Antibody Fv against a phage tail assembly chaperone: variant notes

Two glutamates sit side by side on a helix at the edge of this site, so any antibody residue placed near them meets concentrated negative charge. The target is the phage tail assembly chaperone protein from Pseudomonadaceae, possibly one domain of it. The binder is an antibody Fv, a VH paired with a VL. Nothing here has been tested at the bench: the structures and the effects on binding all come from a model.

Target sequence: MSGMGKTVVRKLGEKEVVCRELSVAQVRELLARAAPTDLVAAALFEEIALDDLPVLTTLTIEEVGAARPSELESIIEGCKEANPHFFAMLARLTTKAPQPA
Starting design, VH and VL: VH: DVQLQESGPSLVKPSQTLSLTCSVTGDSKGIYKWSWIRKFPGNRLEYMGYVDSDDDTSYNPSLKSRISITRDTSKNQYYLDLNSVTTEDTATYYCANYDGDYWGQGTLVTVSA VL: DIVLTQSPATLSVTPGNSVSLSCRASQSISFQLHWYQQKSHESPRLLIKYDDIRASGIPSRFRGRGRGTRFRLSINSVETEDFGMYFCQQHYTDNLTFGGGTKLEIK

A model of the two together, with the target as the first chain:
């Protein structure tokens, strides 16, 4: 029996993709990484950078790059289901506030 | 149930091309990348690369100038070609699926004059 | 390239004792590490996938555990059938590199 916290399974083509819950330490490590310089990696999805997917799932970075964006949407939903607190935190950190005076 | 089986020559001369075939039998549903791996004398494993369902490939950078992996879906086979071999290419060659669930039995290829 | 360093190179153990094999990655690979066993005259056999998921049919005495760059395979109460080579393999990039192996032998 796996003791890795919450897991969610999705498909990319015929590959079973496992999305795993990050530990608090892993969240800290992920946030400490340098921002990607590749605009597509950083901004294609509002929720996360593409380089985060090999950390959150069983996809390799090459598999992420070869996938269509619509295929990754189901994977990202699986990541959100496995990591609801992480994604909620990201939404709070990226929410645009009204400009202060 | 899936079975992989390597076939090809057991002896190849230096500077020639090593050519191997992997025959896939049984229900291969769920296999989407077909890999080659080799084991050198001294029990060192080296991942060589794969070909996928779209015939796209990924190769070990140390082999990229010499390696070709192709497949023929009509025969349920995929192939390894390794060009310009030397005695350092002597190894047991395995075919396996990318996820590592299924392996052939391995075939020893000796590169010798 | 991601380099996997396995230690020790050889581990001698009396059957019935427990052991832990180490695999260290040159960079974080998250949880994307597989473990294989290869006995004499056999093909590699997948034991553990993605850090700690046992492959089908693998006894519960085999357990994986790891963090980022450091991974361990534990074998509780080693049985005589367990002797052989053990390899780690990373699945973080498509160049699925293997570690150098640990030989588990009878003491």

Residues are numbered sequentially along each chain, not by an antibody scheme. The glutamate pair is E62 and E63 of the target. Around it lie a loop (T57 to T60), a helix end with P54 and V55, two more acids (E14 and E29), and two basic strand residues, K15 and R20. In the starting design, VH K33 forms a salt bridge with E63 and VH Y32 lies against K15. On the VL side, D52 pairs with R20, F31 and Q32 cover the loop, and Y92 reaches P54 and I61. Each variant below is compared with the running best, which at the outset is the starting design.

The first variant is VH S53N + VL D94N. S53, in CDR-H2, has no lasting contact with the target. D94, in CDR-L3, hydrogen-bonds to T60, makes a backbone hydrogen bond to E62 and packs against E62, with its negative charge close to both E62 and E63. The pair is predicted to be deleterious, and the starting design stays the running best. The model gives no dependable placement for the new side chains, so the contacts do not explain the result or divide it between the two changes.

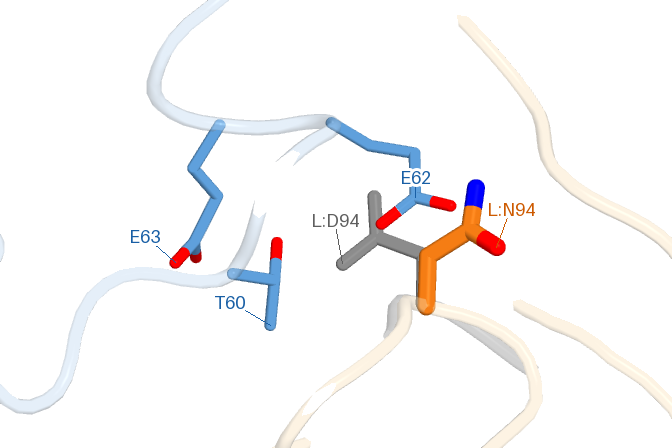
VL D94N near target residues T60, E62 and E63, with the old side chain in gray, the new one in orange and the target in blue. Each close-up shows one of several predicted models, with close polar atoms joined by dashes; the description keeps to bonds found in a majority of the models.

Next comes VH K33Y + VL D94N. K33, in CDR-H1, holds the salt bridge with target E63; D94 has the contacts just described. This variant ranks far lower, and the running best is unchanged. Its placement is too uncertain to read new contacts. Tyrosine has no positive charge to offer E63, which probably hurts, but this pair alone cannot say how much each change contributes.

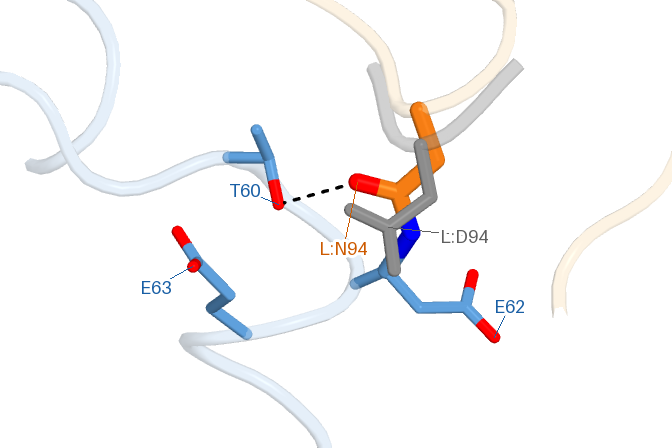
VL D94N, from the variant that also carries VH K33Y, near target residues T60, E62 and E63.

VH K33Y is then made by itself, with the same lysine and the same salt bridge to E63 at stake. It comes out far behind in the prediction, so K33 stays. No reliable pose is available for Y33, but the single change shows that losing this lysine is enough for a large predicted penalty. The likely reason is the lost charge pairing with E63.

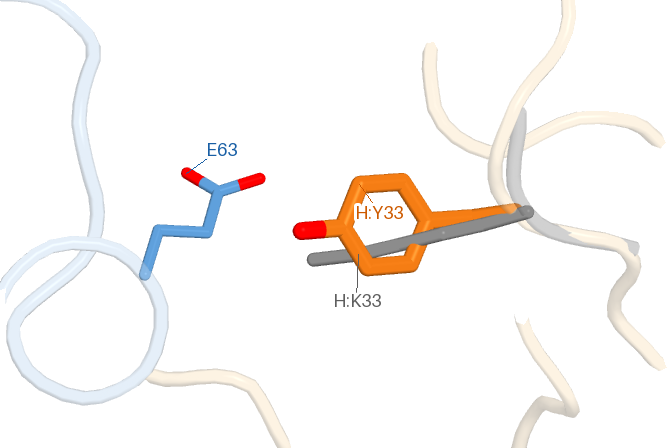
VH K33Y laid onto the earlier design's pose, with target residue E63.

VH I31L + VL S30R changes one residue in each chain. I31, in CDR-H1, only grazes target E14. S30, in CDR-L1, packs against V55, and its side chain hydrogen-bonds to the V55 backbone. The variant is predicted to be strongly deleterious and is not carried forward. The new contacts cannot be trusted. A long, charged arginine in place of a small serine beside V55 is a plausible cause, though the I31L share is unknown.

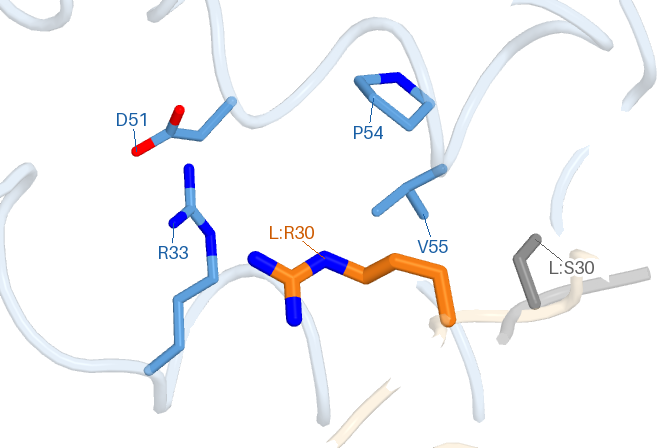
VL S30R near target residues R33, D51, P54 and V55.

VL S30N + D52A keeps to the light chain. S30 makes the V55 contacts above, while D52, in CDR-L2, forms a salt bridge with target R20 and packs against M4. Again the prediction is far worse, and the starting design remains the running best. Neither new side chain is placed with confidence. Alanine cannot form a salt bridge with R20, which may account for part of the loss; the effect of S30N is not separated.

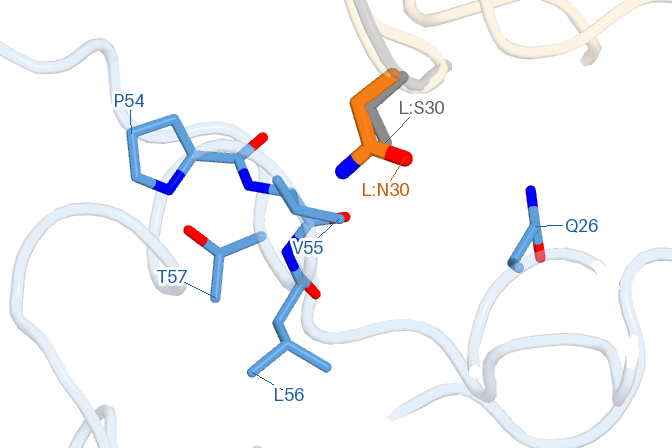
VL S30N laid onto the earlier design's pose, with target residues Q26, P54, V55, L56 and T57.

VH Y98F + VL S30A removes a hydroxyl from each chain. Y98, in CDR-H3, lies loosely near target K15, T60 and E63; S30 still has its packing and hydrogen bond at V55. This variant comes out far ahead and becomes the running best, with both changes carried forward. F98 now packs on T60, and A30 keeps the V55 packing without the hydrogen bond. Elsewhere, VH S53 gains a hydrogen bond to E14, and VL F31 moves from L56, T57 and T58 to Q26. Less polar side chains may suit these spots better, but the pair does not show which change matters more.

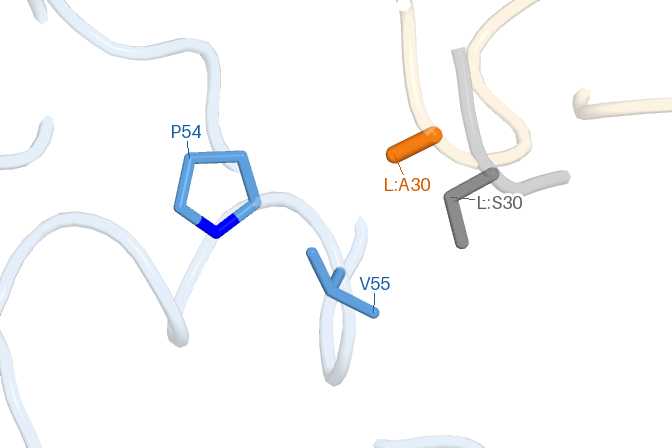
VL S30A near target residues P54 and V55.

VH F98L + VL A30V alters the same two positions again. F98 packs on T60 and A30 on V55. The model ranks the variant far lower, so F98 and A30 stay. It offers no settled pose from which to read contacts. Leucine lacks the aromatic ring of phenylalanine and valine is bulkier than alanine; either difference could be to blame, and the pair leaves that open.

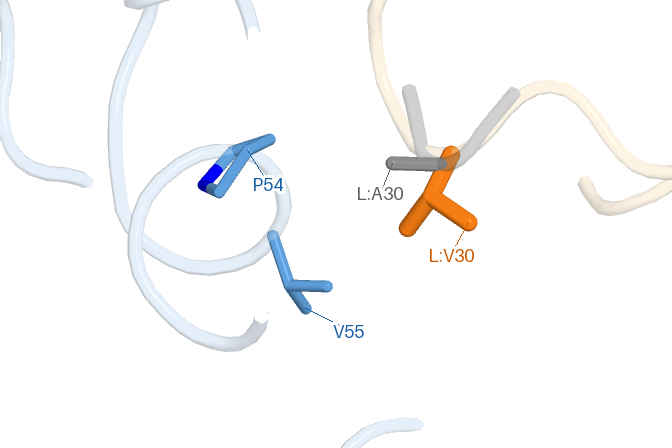
VL A30V near target residues P54 and V55.

VL D94N is now made alone on the running best. D94 hydrogen-bonds to T60, makes a backbone hydrogen bond to E62 and packs on it, with its charge close to E62 and E63. The change is predicted to be beneficial and is carried forward. N94 keeps all three contacts without the negative charge, so relief of repulsion is the likely gain. A30 also reaches P54, F31 reaches E29, and VL D52 hydrogen-bonds to Q26, while the VH S53 hydrogen bond to E14 disappears.

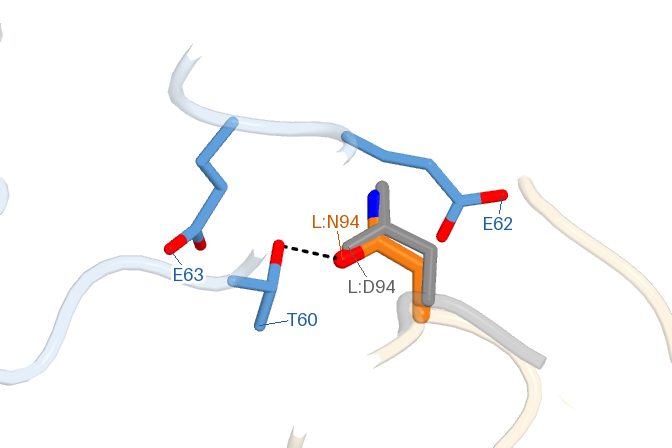
VL D94N near target residues T60, E62 and E63.

VL F31W + Y50T tests two aromatic residues. F31, in CDR-L1, packs on Q26, E29 and V55. Y50, in CDR-L2, packs on T58 and makes a backbone hydrogen bond to R20. The variant is predicted to be far worse, and both aromatics stay as they were. W31 keeps Q26 and V55 but loses E29, while T50 retains both of its contacts. VL R67 now packs on E29, where G68 loses its backbone hydrogen bond. The larger ring of tryptophan may fit less well, but these modest shifts do not fully explain so large a drop.

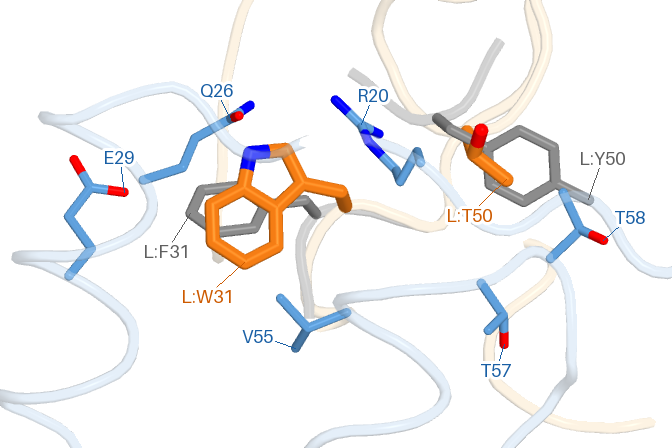
VL F31W and Y50T near target residues R20, Q26, E29, V55, T57 and T58.

VL A30S puts the serine back while leaving F98 and N94 in place. A30 packs on P54 and V55. The change is predicted to be deleterious, so alanine remains. S30 still packs on V55, and its side chain gains a hydrogen bond to the P54 backbone. However, F31 loses E29, D52 loses Q26 and G68 loses its backbone hydrogen bond to E29, while R67 packs on E29. The polar hydroxyl probably suits this largely nonpolar spot less well than a methyl group, despite the extra hydrogen bond.

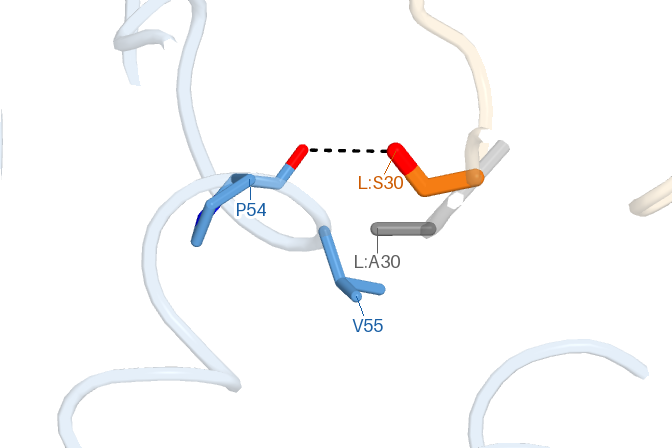
VL A30S near target residues P54 and V55.

VH Y32G + D99L comes next. In the running best, Y32 packs on E14 and K15 and hydrogen-bonds to K15 and E63; D99, in CDR-H3, only skims K15. The pair comes out far behind, and neither change is kept. G32 has little more than a glancing contact with K15, and L99 has no lasting one, though VL T93 now packs on E62. Glycine has no side chain to replace the tyrosine's contacts, a likely cause of much of the loss, but D99L is not tested separately.

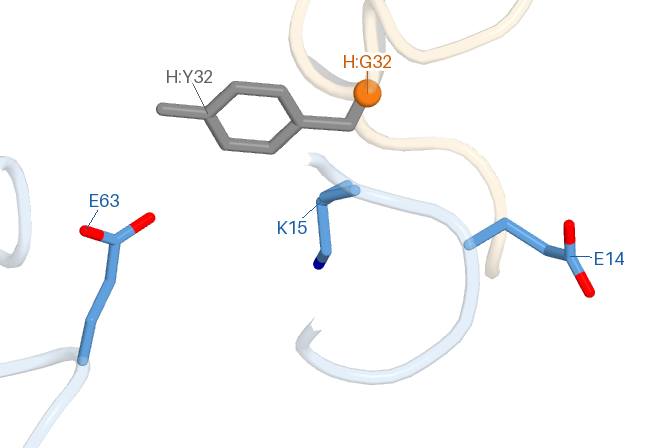
VH Y32G near target residues E14, K15 and E63.

VH G30A adds a methyl group in CDR-H1, where G30 comes near E14 without really engaging it. The effect is predicted to be neutral, and the running best keeps its glycine. A30 of VH makes no steady contact with the target, which fits a small change at the margin of the interface.

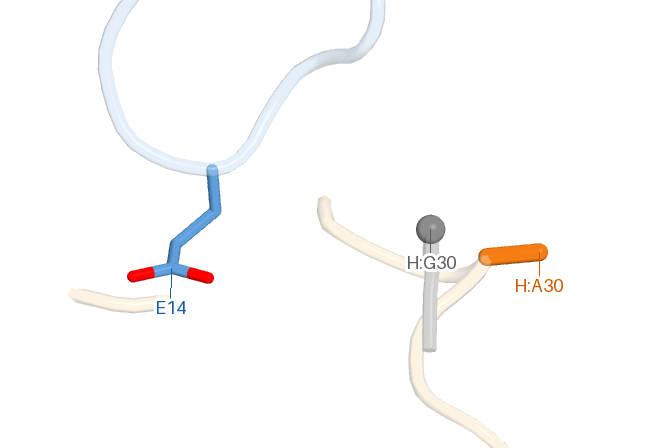
VH G30A near target residue E14.

VH K33R swaps one positive side chain for another at the position that pairs with E63. It ranks lower, and the lysine is retained. R33 keeps the salt bridge with E63 but also sits close to K15, a like charge, and Y32 loses its hydrogen bond to K15. Repulsion from K15 is the likely cost.

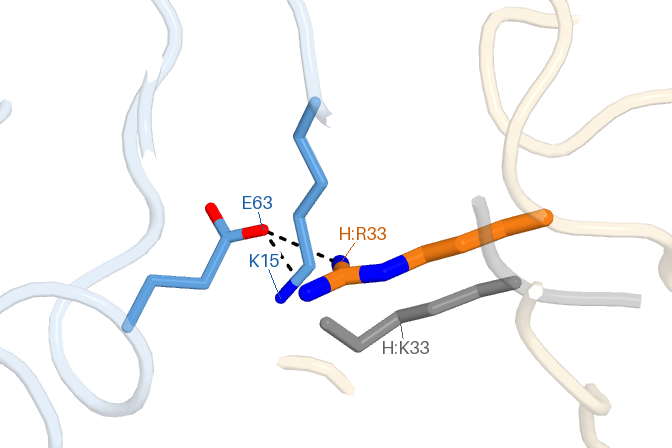
VH K33R near target residues K15 and E63.

VL T93N changes a CDR-L3 residue that lightly brushes T60, I61 and E62. The prediction puts it far behind, and T93 stays. N93 packs on E62, yet contacts are lost elsewhere in VL: F31 with E29, D52 with Q26, and the G68 backbone hydrogen bond to E29. Those losses fit the direction of the result, but why a change at T93 should cause them is not clear.

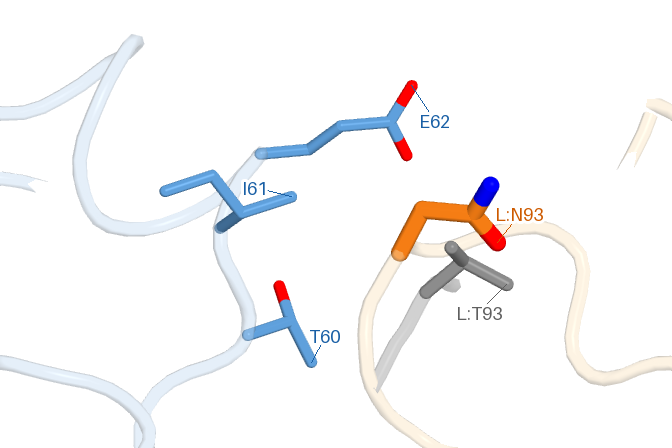
VL T93N near target residues T60, I61 and E62.

VL T93I tries a nonpolar side chain at the same position, against the same light contacts with T60, I61 and E62. It too is predicted to be deleterious, and the threonine is kept. I93 only grazes I61 and E62. VH S53 regains a hydrogen bond to E14, but A30 loses P54, F31 loses E29 and D52 loses Q26. A bulkier, nonpolar group beside the charged E62 may be a poor match.

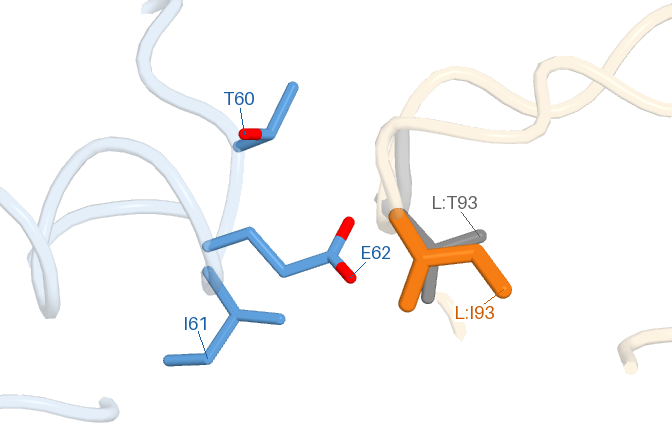
VL T93I near target residues T60, I61 and E62.

The overall best is therefore the starting design with VH Y98F, VL S30A and VL D94N, predicted to be far better than the start.

Final design, VH and VL: VH: DVQLQESGPSLVKPSQTLSLTCSVTGDSKGIYKWSWIRKFPGNRLEYMGYVDSDDDTSYNPSLKSRISITRDTSKNQYYLDLNSVTTEDTATYYCANFDGDYWGQGTLVTVSA VL: DIVLTQSPATLSVTPGNSVSLSCRASQSIAFQLHWYQQKSHESPRLLIKYDDIRASGIPSRFRGRGRGTRFRLSINSVETEDFGMYFCQQHYTNNLTFGGGTKLEIK

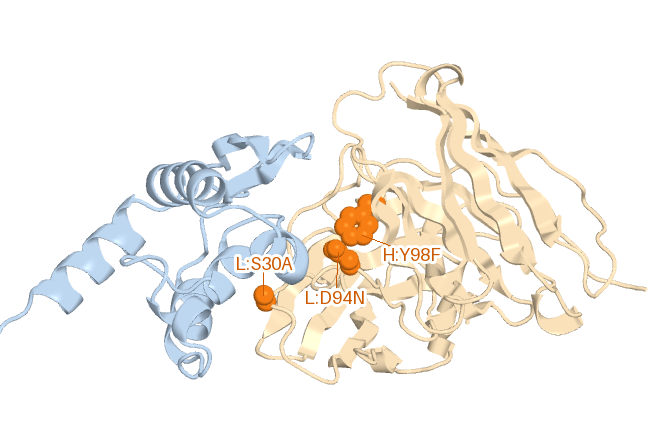
The whole final complex, with the target in pale blue, the binder in pale orange and the side chains that differ from the start as orange spheres.

What the predictions favor is a binder that matches this target's charges closely. Opposite E63, VH position 33 needs a positive side chain, and lysine is preferred to arginine, which also comes close to K15. Near E62 and E63, VL position 94 does better with a neutral asparagine than with an aspartate in the improved design, although the early pairs containing D94N fared poorly. VL D52 pairs with R20 and is worth keeping, though its loss was tested only alongside S30N.

Beside P54 and V55, VL position 30 favors a small, nonpolar alanine. Serine is worse there in a direct test; arginine, asparagine and valine appear only in losing pairs. VH Y32, VL F31 and VL Y50 are best left as aromatics, with the caution that their replacements were also tested in pairs. Phenylalanine at VH 98 belongs to the best design, but its own contribution is unresolved. VL T93 is worth keeping, since both asparagine and isoleucine cost predicted binding despite its light contacts. Above all, avoid removing the positive charge facing E63, adding negative charge near the glutamate pair, or crowding the V55 contact.